# A nanobody interface on a Bacteroidales outer membrane barrel

A tyrosine on one of the target's strands distinguished this site: the starting binder gathered side chains from its framework, CDR2 and CDR3 around it. The target was an outer membrane protein beta-barrel domain-containing protein from Bacteroidales, and the binder was a 125-residue nanobody.

Target sequence: MRKIVFLSLVLFSVSIGSYAQNLKVGVTAGLNISAPSDYDSKTGFNVGVKGEWGLPNVSKGLYLDFGVLLSSQGWESSGYYDTQEKQSMQWKGNPYFLNIPIHIGYKFSLGHNTALFAHVGPYIGIGLFGKNKLVTETEAGKKATTTLADNVFSDKQAERFDWGIGGKVGVEFAKHVQVAVGYDWGLKNLKTSSNPVDFKNKVFSVLCAYMF

Starting binder sequence: EVQLVESGGGLVQPGGSLTLSCAASGFTFSLYSMAWYRQAPGKKRELVAGITSTGRTMYMDSVKGRFTISRDNAKNSVYLQMNSLRAEDTAVYYCATLKSDDFYYIIHPSAFDLWGQGTLVTVSS

This is the structural model for those sequences.
Amino acid sequence: MRKIVFLSLVLFSVSIGSYAQNLKVGVTAGLNISAPSDYDSKTGFNVGVKGEWGLPNVSKGLYLDFGVLLSSQGWESSGYYDTQEKQSMQWKGNPYFLNIPIHIGYKFSLGHNTALFAHVGPYIGIGLFGKNKLVTETEAGKKATTTLADNVFSDKQAERFDWGIGGKVGVEFAKHVQVAVGYDWGLKNLKTSSNPVDFKNKVFSVLCAYMF
Amino acid sequence: EVQLVESGGGLVQPGGSLTLSCAASGFTFSLYSMAWYRQAPGKKRELVAGITSTGRTMYMDSVKGRFTISRDNAKNSVYLQMNSLRAEDTAVYYCATLKSDDFYYIIHPSAFDLWGQGTLVTVSS
């Protein structure tokens, strides 16, 4: 048993090593501006790891860009005024997704260790947690928050499984540092029977990454 | 058969006024919250004002102080008084009834399941 496990790990490591010369890995972080179908935008973040797998046998600049990202994809309702309590009201949500993009991309070298890149492709997303809240504010500025759903996915306010198409464009400096903008078009409607309103993720991002 | 029939739309100059009416039938009107929605061409439908069965009201921020929602349970009717009209108020206005008696649920996008045919309001010089 132990010898079989060790041999399997050695063979797996050797297989990864055979492909490692075309593989770069890195960490990425960025800001999101998300605005699902019927809601106003909200600023969030994304953070995670990414990989770039070169495909030089097809074309020198061609590669696969993939990652695992924790993504805050919040939203806000329009503002409304309650005449009885003399206060403003707004629903807010902040779902967190684990996003796994798998994109085809191209790097165009500009020389001096600098390149332009672009990639596009599908992603899948898995809703992890997030709260829906009612936020009120009196005219004197006193704010209150009431939690309407502790976990929007467990409380069936949104489906957990997401998918869509995304793309990013950016610049890589010094072979290691990337700055990019990106957009994800959610094609899956996350509505549920408990919350039957259209909910397709739309996320604009400004990102940086460090490739090892 | 539940019916909601809007009326009172028309052409009006900026700064003018209109009163929209919605006649309801086929349900116990006095037990339900009512709302007005609007939809401009190429835009999503948005909640304008709501009123509970007990008369508690709410308004979207851009119409607060200009629009007044009211109801007359004896006539099974809900009204939207629109004053100081602006070009951006141009839309088809819809009367709707709410699934929930929770006041704060009125602003939830899924609150409504029954709609009228709509009445057009045009604000133009």

Every structure and binding effect described here came from computation, and none was measured.

That tyrosine, target Y80, met binder L47, M58, M60 and I107. Beside it, binder T57, Y59 and D61 formed backbone hydrogen bonds with target T83, Y81 and G79, while binder R56 and K64 made salt bridges to target D82 and E139. CDR3 covered target M89 and W91 and reached the loops bearing Y39 and V197.

## The CDR2 backbone pairing

Step 1 introduced T57K in CDR2, and what came of it was no real shift in predicted binding. Lysine lost the threonine side chain's hydrogen bond to target T83 but kept the backbone bonds, suggesting that the hydroxyl was dispensable. The starting design was retained.

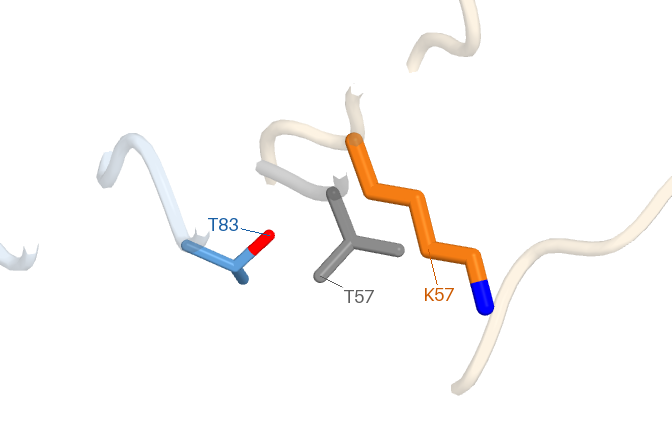
T57K beside target T83, with the old side chain in gray, the new one in orange and target residues in blue. Here and below, any dashes link polar atoms that lie close in one sampled model; the text follows the consensus of the predictions, so the two can differ.

What T57L/F103S did in step 2 was reduce predicted binding. Binder L57 kept only the backbone pairing with target T83. In CDR3, F103 had rested against target D82 and M89, whereas the small, polar serine found no lasting partner. The binder shifted, and its Y104 left target M89 and L134. Lost hydrophobic cover was a plausible cause, though neither change was tested alone. Both were dropped.

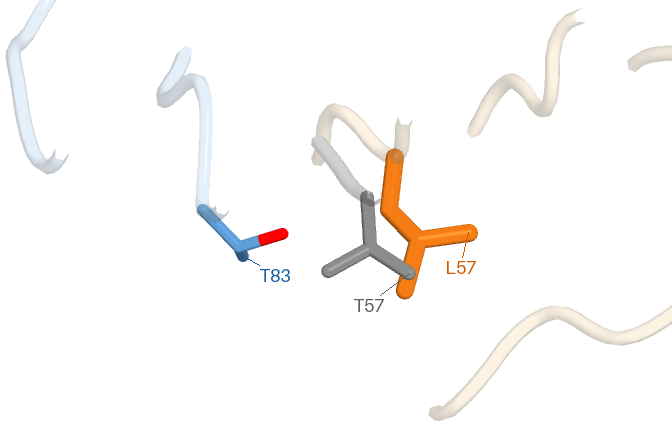
T57L beside target T83.

## CDR3 and the aromatic patch

In step 3, I107Y in CDR3 rendered the modelled binder far stickier toward the target. Isoleucine had touched target Y80, M89, Q90 and W91. Tyrosine kept Y80 and W91 and reached Y39 and S77 in place of the others. The binder settled differently, bringing its F103 and Y104 onto target W91. The gain may have come from the new ring among aromatic neighbours, from the repositioning, or from both. This became the best design so far.

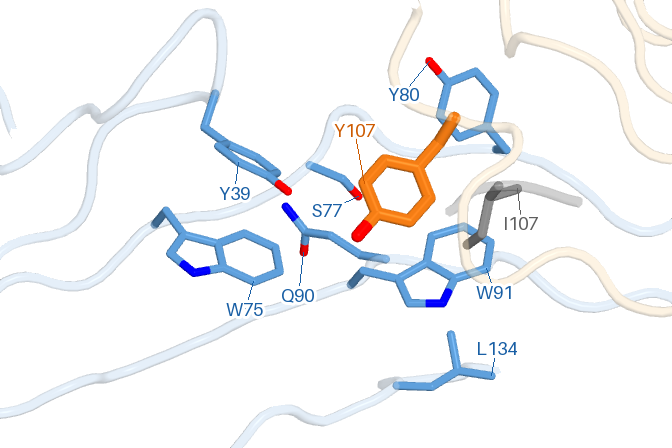
I107Y among target Y39, W75, S77, Y80, Q90, W91 and L134.

The outcome of F103Y/Y105F in step 4 was a predicted loss of binding. Binder Y103 stayed on target M89 and hydrogen-bonded to D82, but left W91. Binder Y105 had hydrogen-bonded to target Q157 and the S194 backbone while lying along N195, P196 and V197. Phenylalanine, lacking the hydroxyl, only grazed Q157. Either change could have been responsible, and neither was kept.

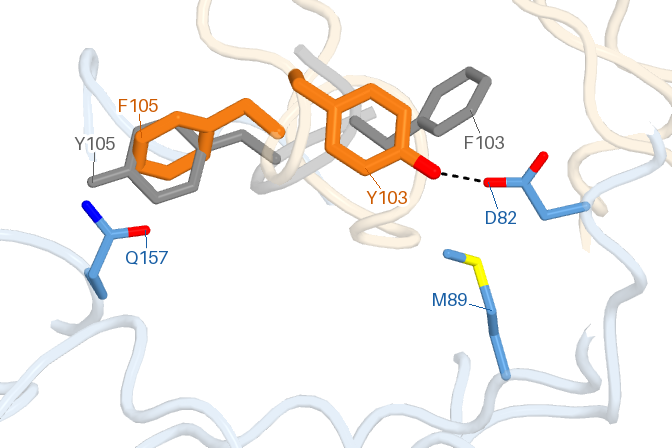
F103Y/Y105F near target D82, M89 and Q157, with the old binder laid onto the new pose.

## CDR2 side chains along the target strand

Step 5 made the changes S53T/M58L, and the binder's computed hold was neither tighter nor looser. Binder position 53 made no persistent contact with either side chain. At 58, methionine had touched target Y80, M89 and W91, while the shorter, branched leucine lay along Y80, Y81 and D82. The pair was not carried forward.

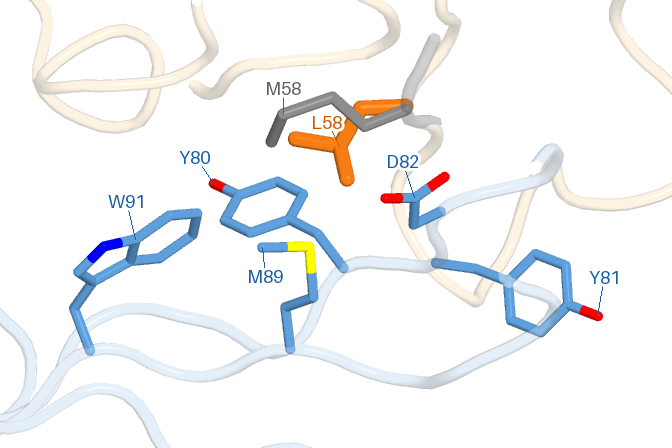
M58L among target Y80, Y81, D82, M89 and W91.

For the M58L variant of step 6, the interface was predicted to bind no differently. On its own, leucine made the same exchange of target M89 and W91 for Y81 and D82. This looked like an even trade of packing, and it implied that S53T had mattered little. The I107Y design remained the best so far.

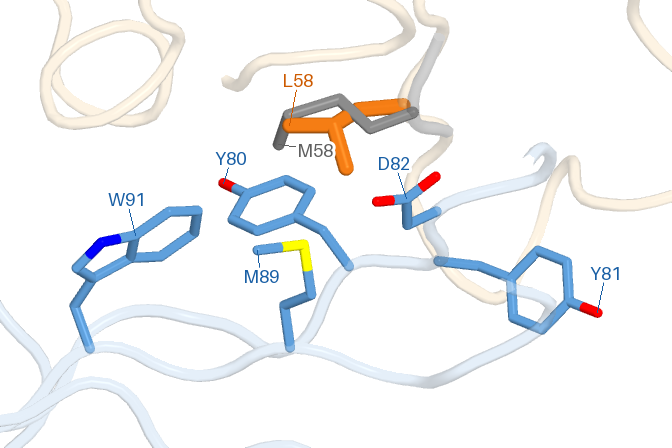
M58L with target Y80, Y81, D82, M89 and W91.

Introducing T57Y in step 7 brought a decline in predicted binding. In the best design so far, binder T57 hydrogen-bonded to target T83 and Q84, but tyrosine merely leaned against them. Since lysine had been tolerated earlier with backbone bonds intact, the likely cost was losing hydrogen bonding here altogether. Threonine stayed.

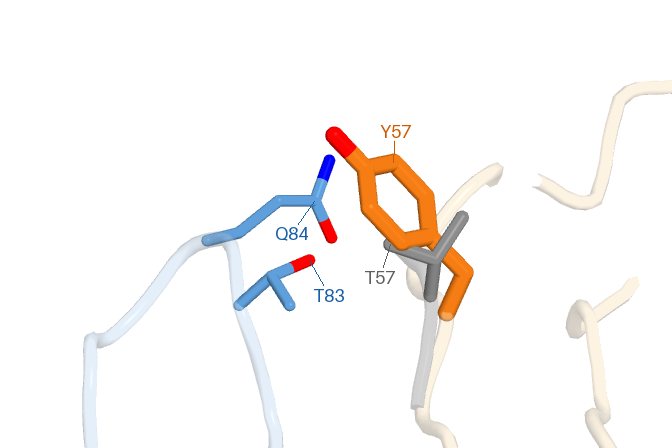
T57Y beside target T83 and Q84.

## CDR3 and the target loops

What F103S/Y105F did in step 8 was sharply reduce predicted binding. Binder S103 gave up the ring's contacts with target M89 and W91, and F105 lost the tyrosine's hold on Q157 and the S194 to V197 stretch, only brushing W91. The binder moved, and its Y104 also came off target W91. The loss was larger than in step 4, which shared F105, suggesting that a ring at 103 mattered. The pair was discarded.

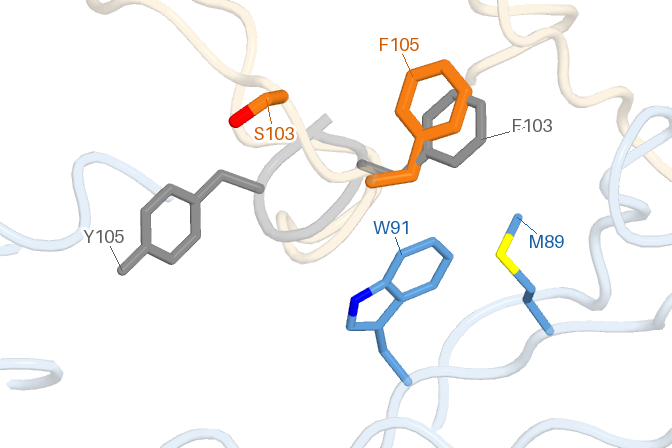
F103S/Y105F near target M89 and W91, with the old binder laid onto the new pose.

In step 9, Y59M/Y105L left the modelled binder about as sticky as before. In CDR2, M59 lost the ring's contact with target T83 but preserved the backbone bond to Y81. Binder L105 only skimmed target V197, while framework L47 and D61 regained backbone bonds to target Y80 and G79, perhaps in compensation. Tyrosine at 105 therefore seemed replaceable, which cast more suspicion on position 103 in steps 4 and 8. Neither change was adopted.

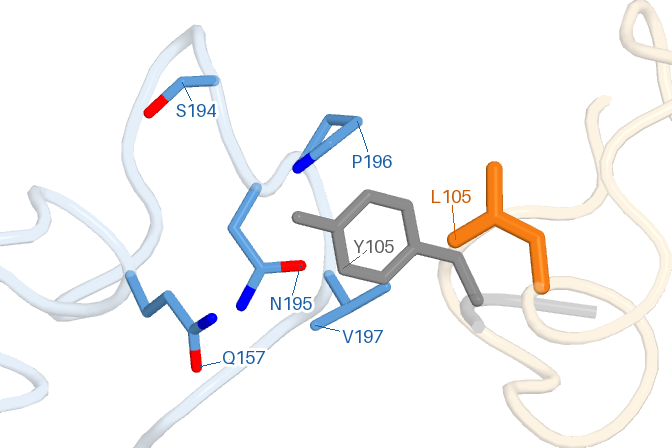
Y105L near target Q157, S194, N195, P196 and V197.

The outcome of Y107M/S110L in step 10 was a loss of computed binding. Binder M107 kept target Y80 and W91 but traded Y39 and S77 for M89. Binder S110 had hydrogen-bonded to the backbone of target D198. Leucine, with no hydroxyl, instead met K191 and F199 and bonded to N195 through its backbone, and the binder shifted. The two effects could not be separated, and both changes were set aside.

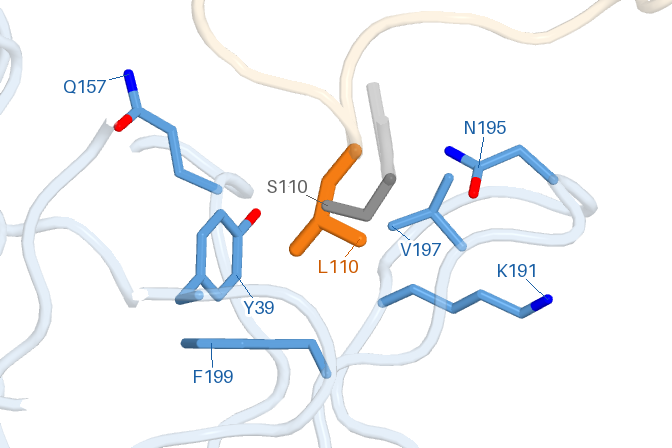
S110L near target Y39, Q157, K191, N195, V197 and F199, with the old binder laid onto the new pose.

Step 11 tried T57S/S110R, and the predicted hold was looser. Binder S57 still hydrogen-bonded to target T83, though no longer to Q84. The long R110 lost target D198 and made only glancing contact with Q157, S194 and N195, while binder Y105 came away from target P196 and V197. Position 110 seemed the likelier cause, although it was not isolated. Neither change was kept.

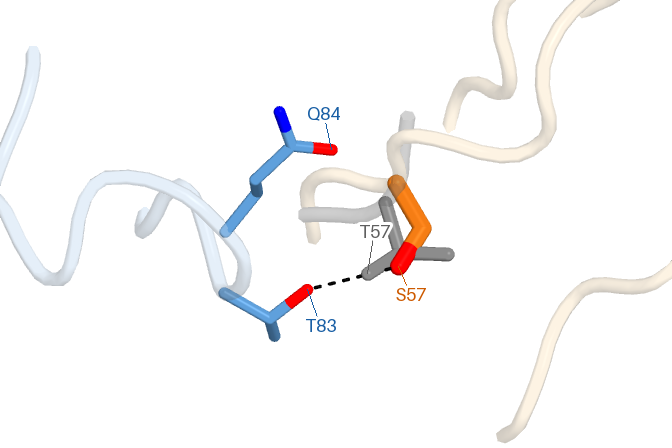
T57S beside target T83 and Q84.

For the H108F variant of step 12, the modelled interface bound about equally well. Binder H108 had hydrogen-bonded to the backbone of target S37 and sat against Y39 and V197. Phenylalanine lost the bond, kept both neighbours and added W75, so extra nonpolar contact may have offset the polar loss. Histidine was retained.

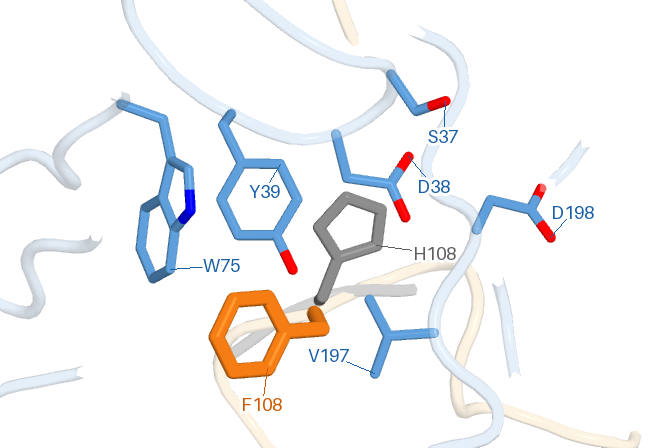
H108F among target S37, D38, Y39, W75, V197 and D198.

Introducing S110G in step 13 gave a decline in predicted binding. Glycine lost the bond to target D198 and paired with the S194 backbone instead. The binder shifted, pulling its F103 off target M89 and W91 and its Y104 off W91. This lone change, in line with the leucine and arginine variants, suggested that serine's small hydroxyl side chain helped hold CDR3 in place. Serine stayed.

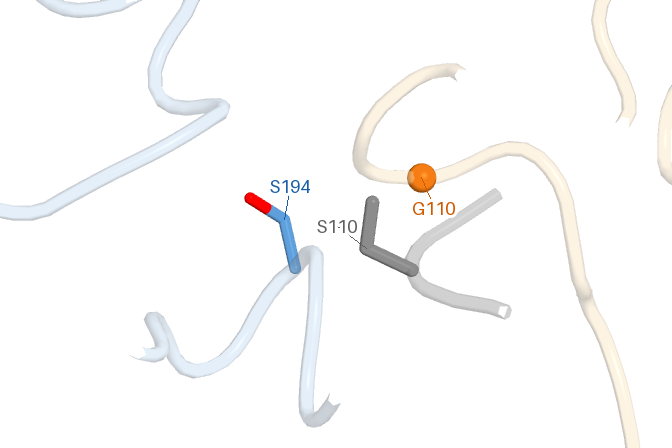
S110G beside target S194, with the old binder laid onto the new pose.

## Around target Y80, W91 and Y39

What M58L/Y107V did in step 14 was boost predicted binding. Binder L58 lay against target Y80 and M89, giving up W91, and V107 kept Y80 and W91 while releasing Y39 and S77. Binder Y104 gained hydrogen bonds to target Y39 and N195.

M58L alone had been neutral, which pointed to valine or to the combination, but valine was never tried alone. A ring at 107 was evidently not required, and how that residue let the rest of CDR3 settle may have mattered more. Both changes were carried into the new best design so far.

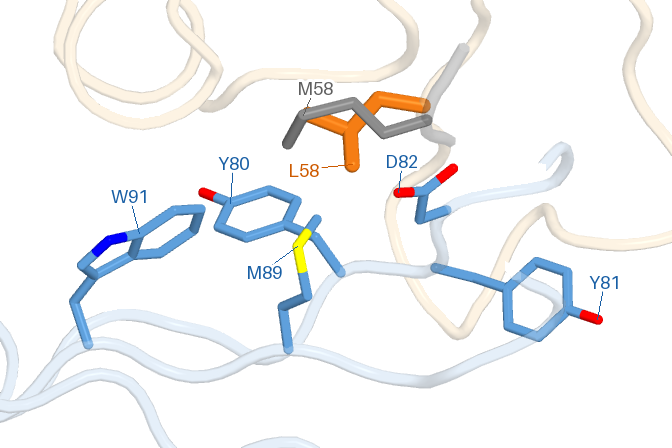
M58L surrounded by target Y80, Y81, D82, M89 and W91.

The outcome of H108Y in step 15 was a predicted loss of binding. Binder H108 had by now formed a hydrogen bond to target Y39. Tyrosine lost it, kept the packing against Y39 and V197 and added W75, while binder Y104 slipped off target V197. Phenylalanine had made the same contacts without penalty in an earlier design, so the contacts did not fully explain the loss. The change was dropped.

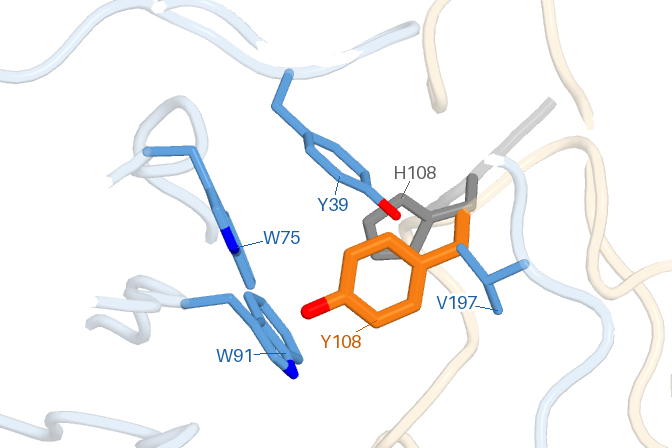
H108Y among target Y39, W75, W91 and V197.

## The interface as a whole

The best design overall came from step 14. It differed from the start by M58L/I107V and was predicted to bind far better, with a confidently modelled interface.

Final binder sequence: EVQLVESGGGLVQPGGSLTLSCAASGFTFSLYSMAWYRQAPGKKRELVAGITSTGRTLYMDSVKGRFTISRDNAKNSVYLQMNSLRAEDTAVYYCATLKSDDFYYIVHPSAFDLWGQGTLVTVSS

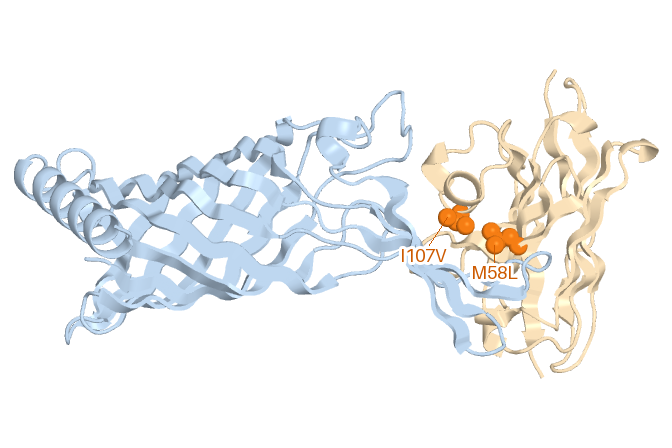
The whole final complex, with the target in pale blue, the binder in pale orange and side chains that differ from the start as orange spheres.

The predictions favored a binder that covered target Y80, M89 and W91 with hydrophobic side chains: leucine at 58 paired with valine at 107, phenylalanine at 103, and framework L47 and M60 alongside. They also favored backbone pairing from binder 57 and 59 to target T83 and Y81, with some freedom in those side chains. Salt bridges from binder K44, R56 and K64 to target D40, D82 and E139 bordered the final interface, but were never tested directly.

At the target loops, the favored arrangement had binder S110 bonded to the backbone of target D198, and binder Y104 and H108 bonded to target Y39. Position 104 was never varied, and 105 accepted leucine in one pairing. The clearest changes to avoid, each predicted to weaken binding on its own, were tyrosine at 57 or 108 and glycine at 110. Every variant that replaced binder F103 or S110 also fared worse, so the predictions favored keeping a nonpolar ring at the first and a small hydrogen-bonding side chain at the second.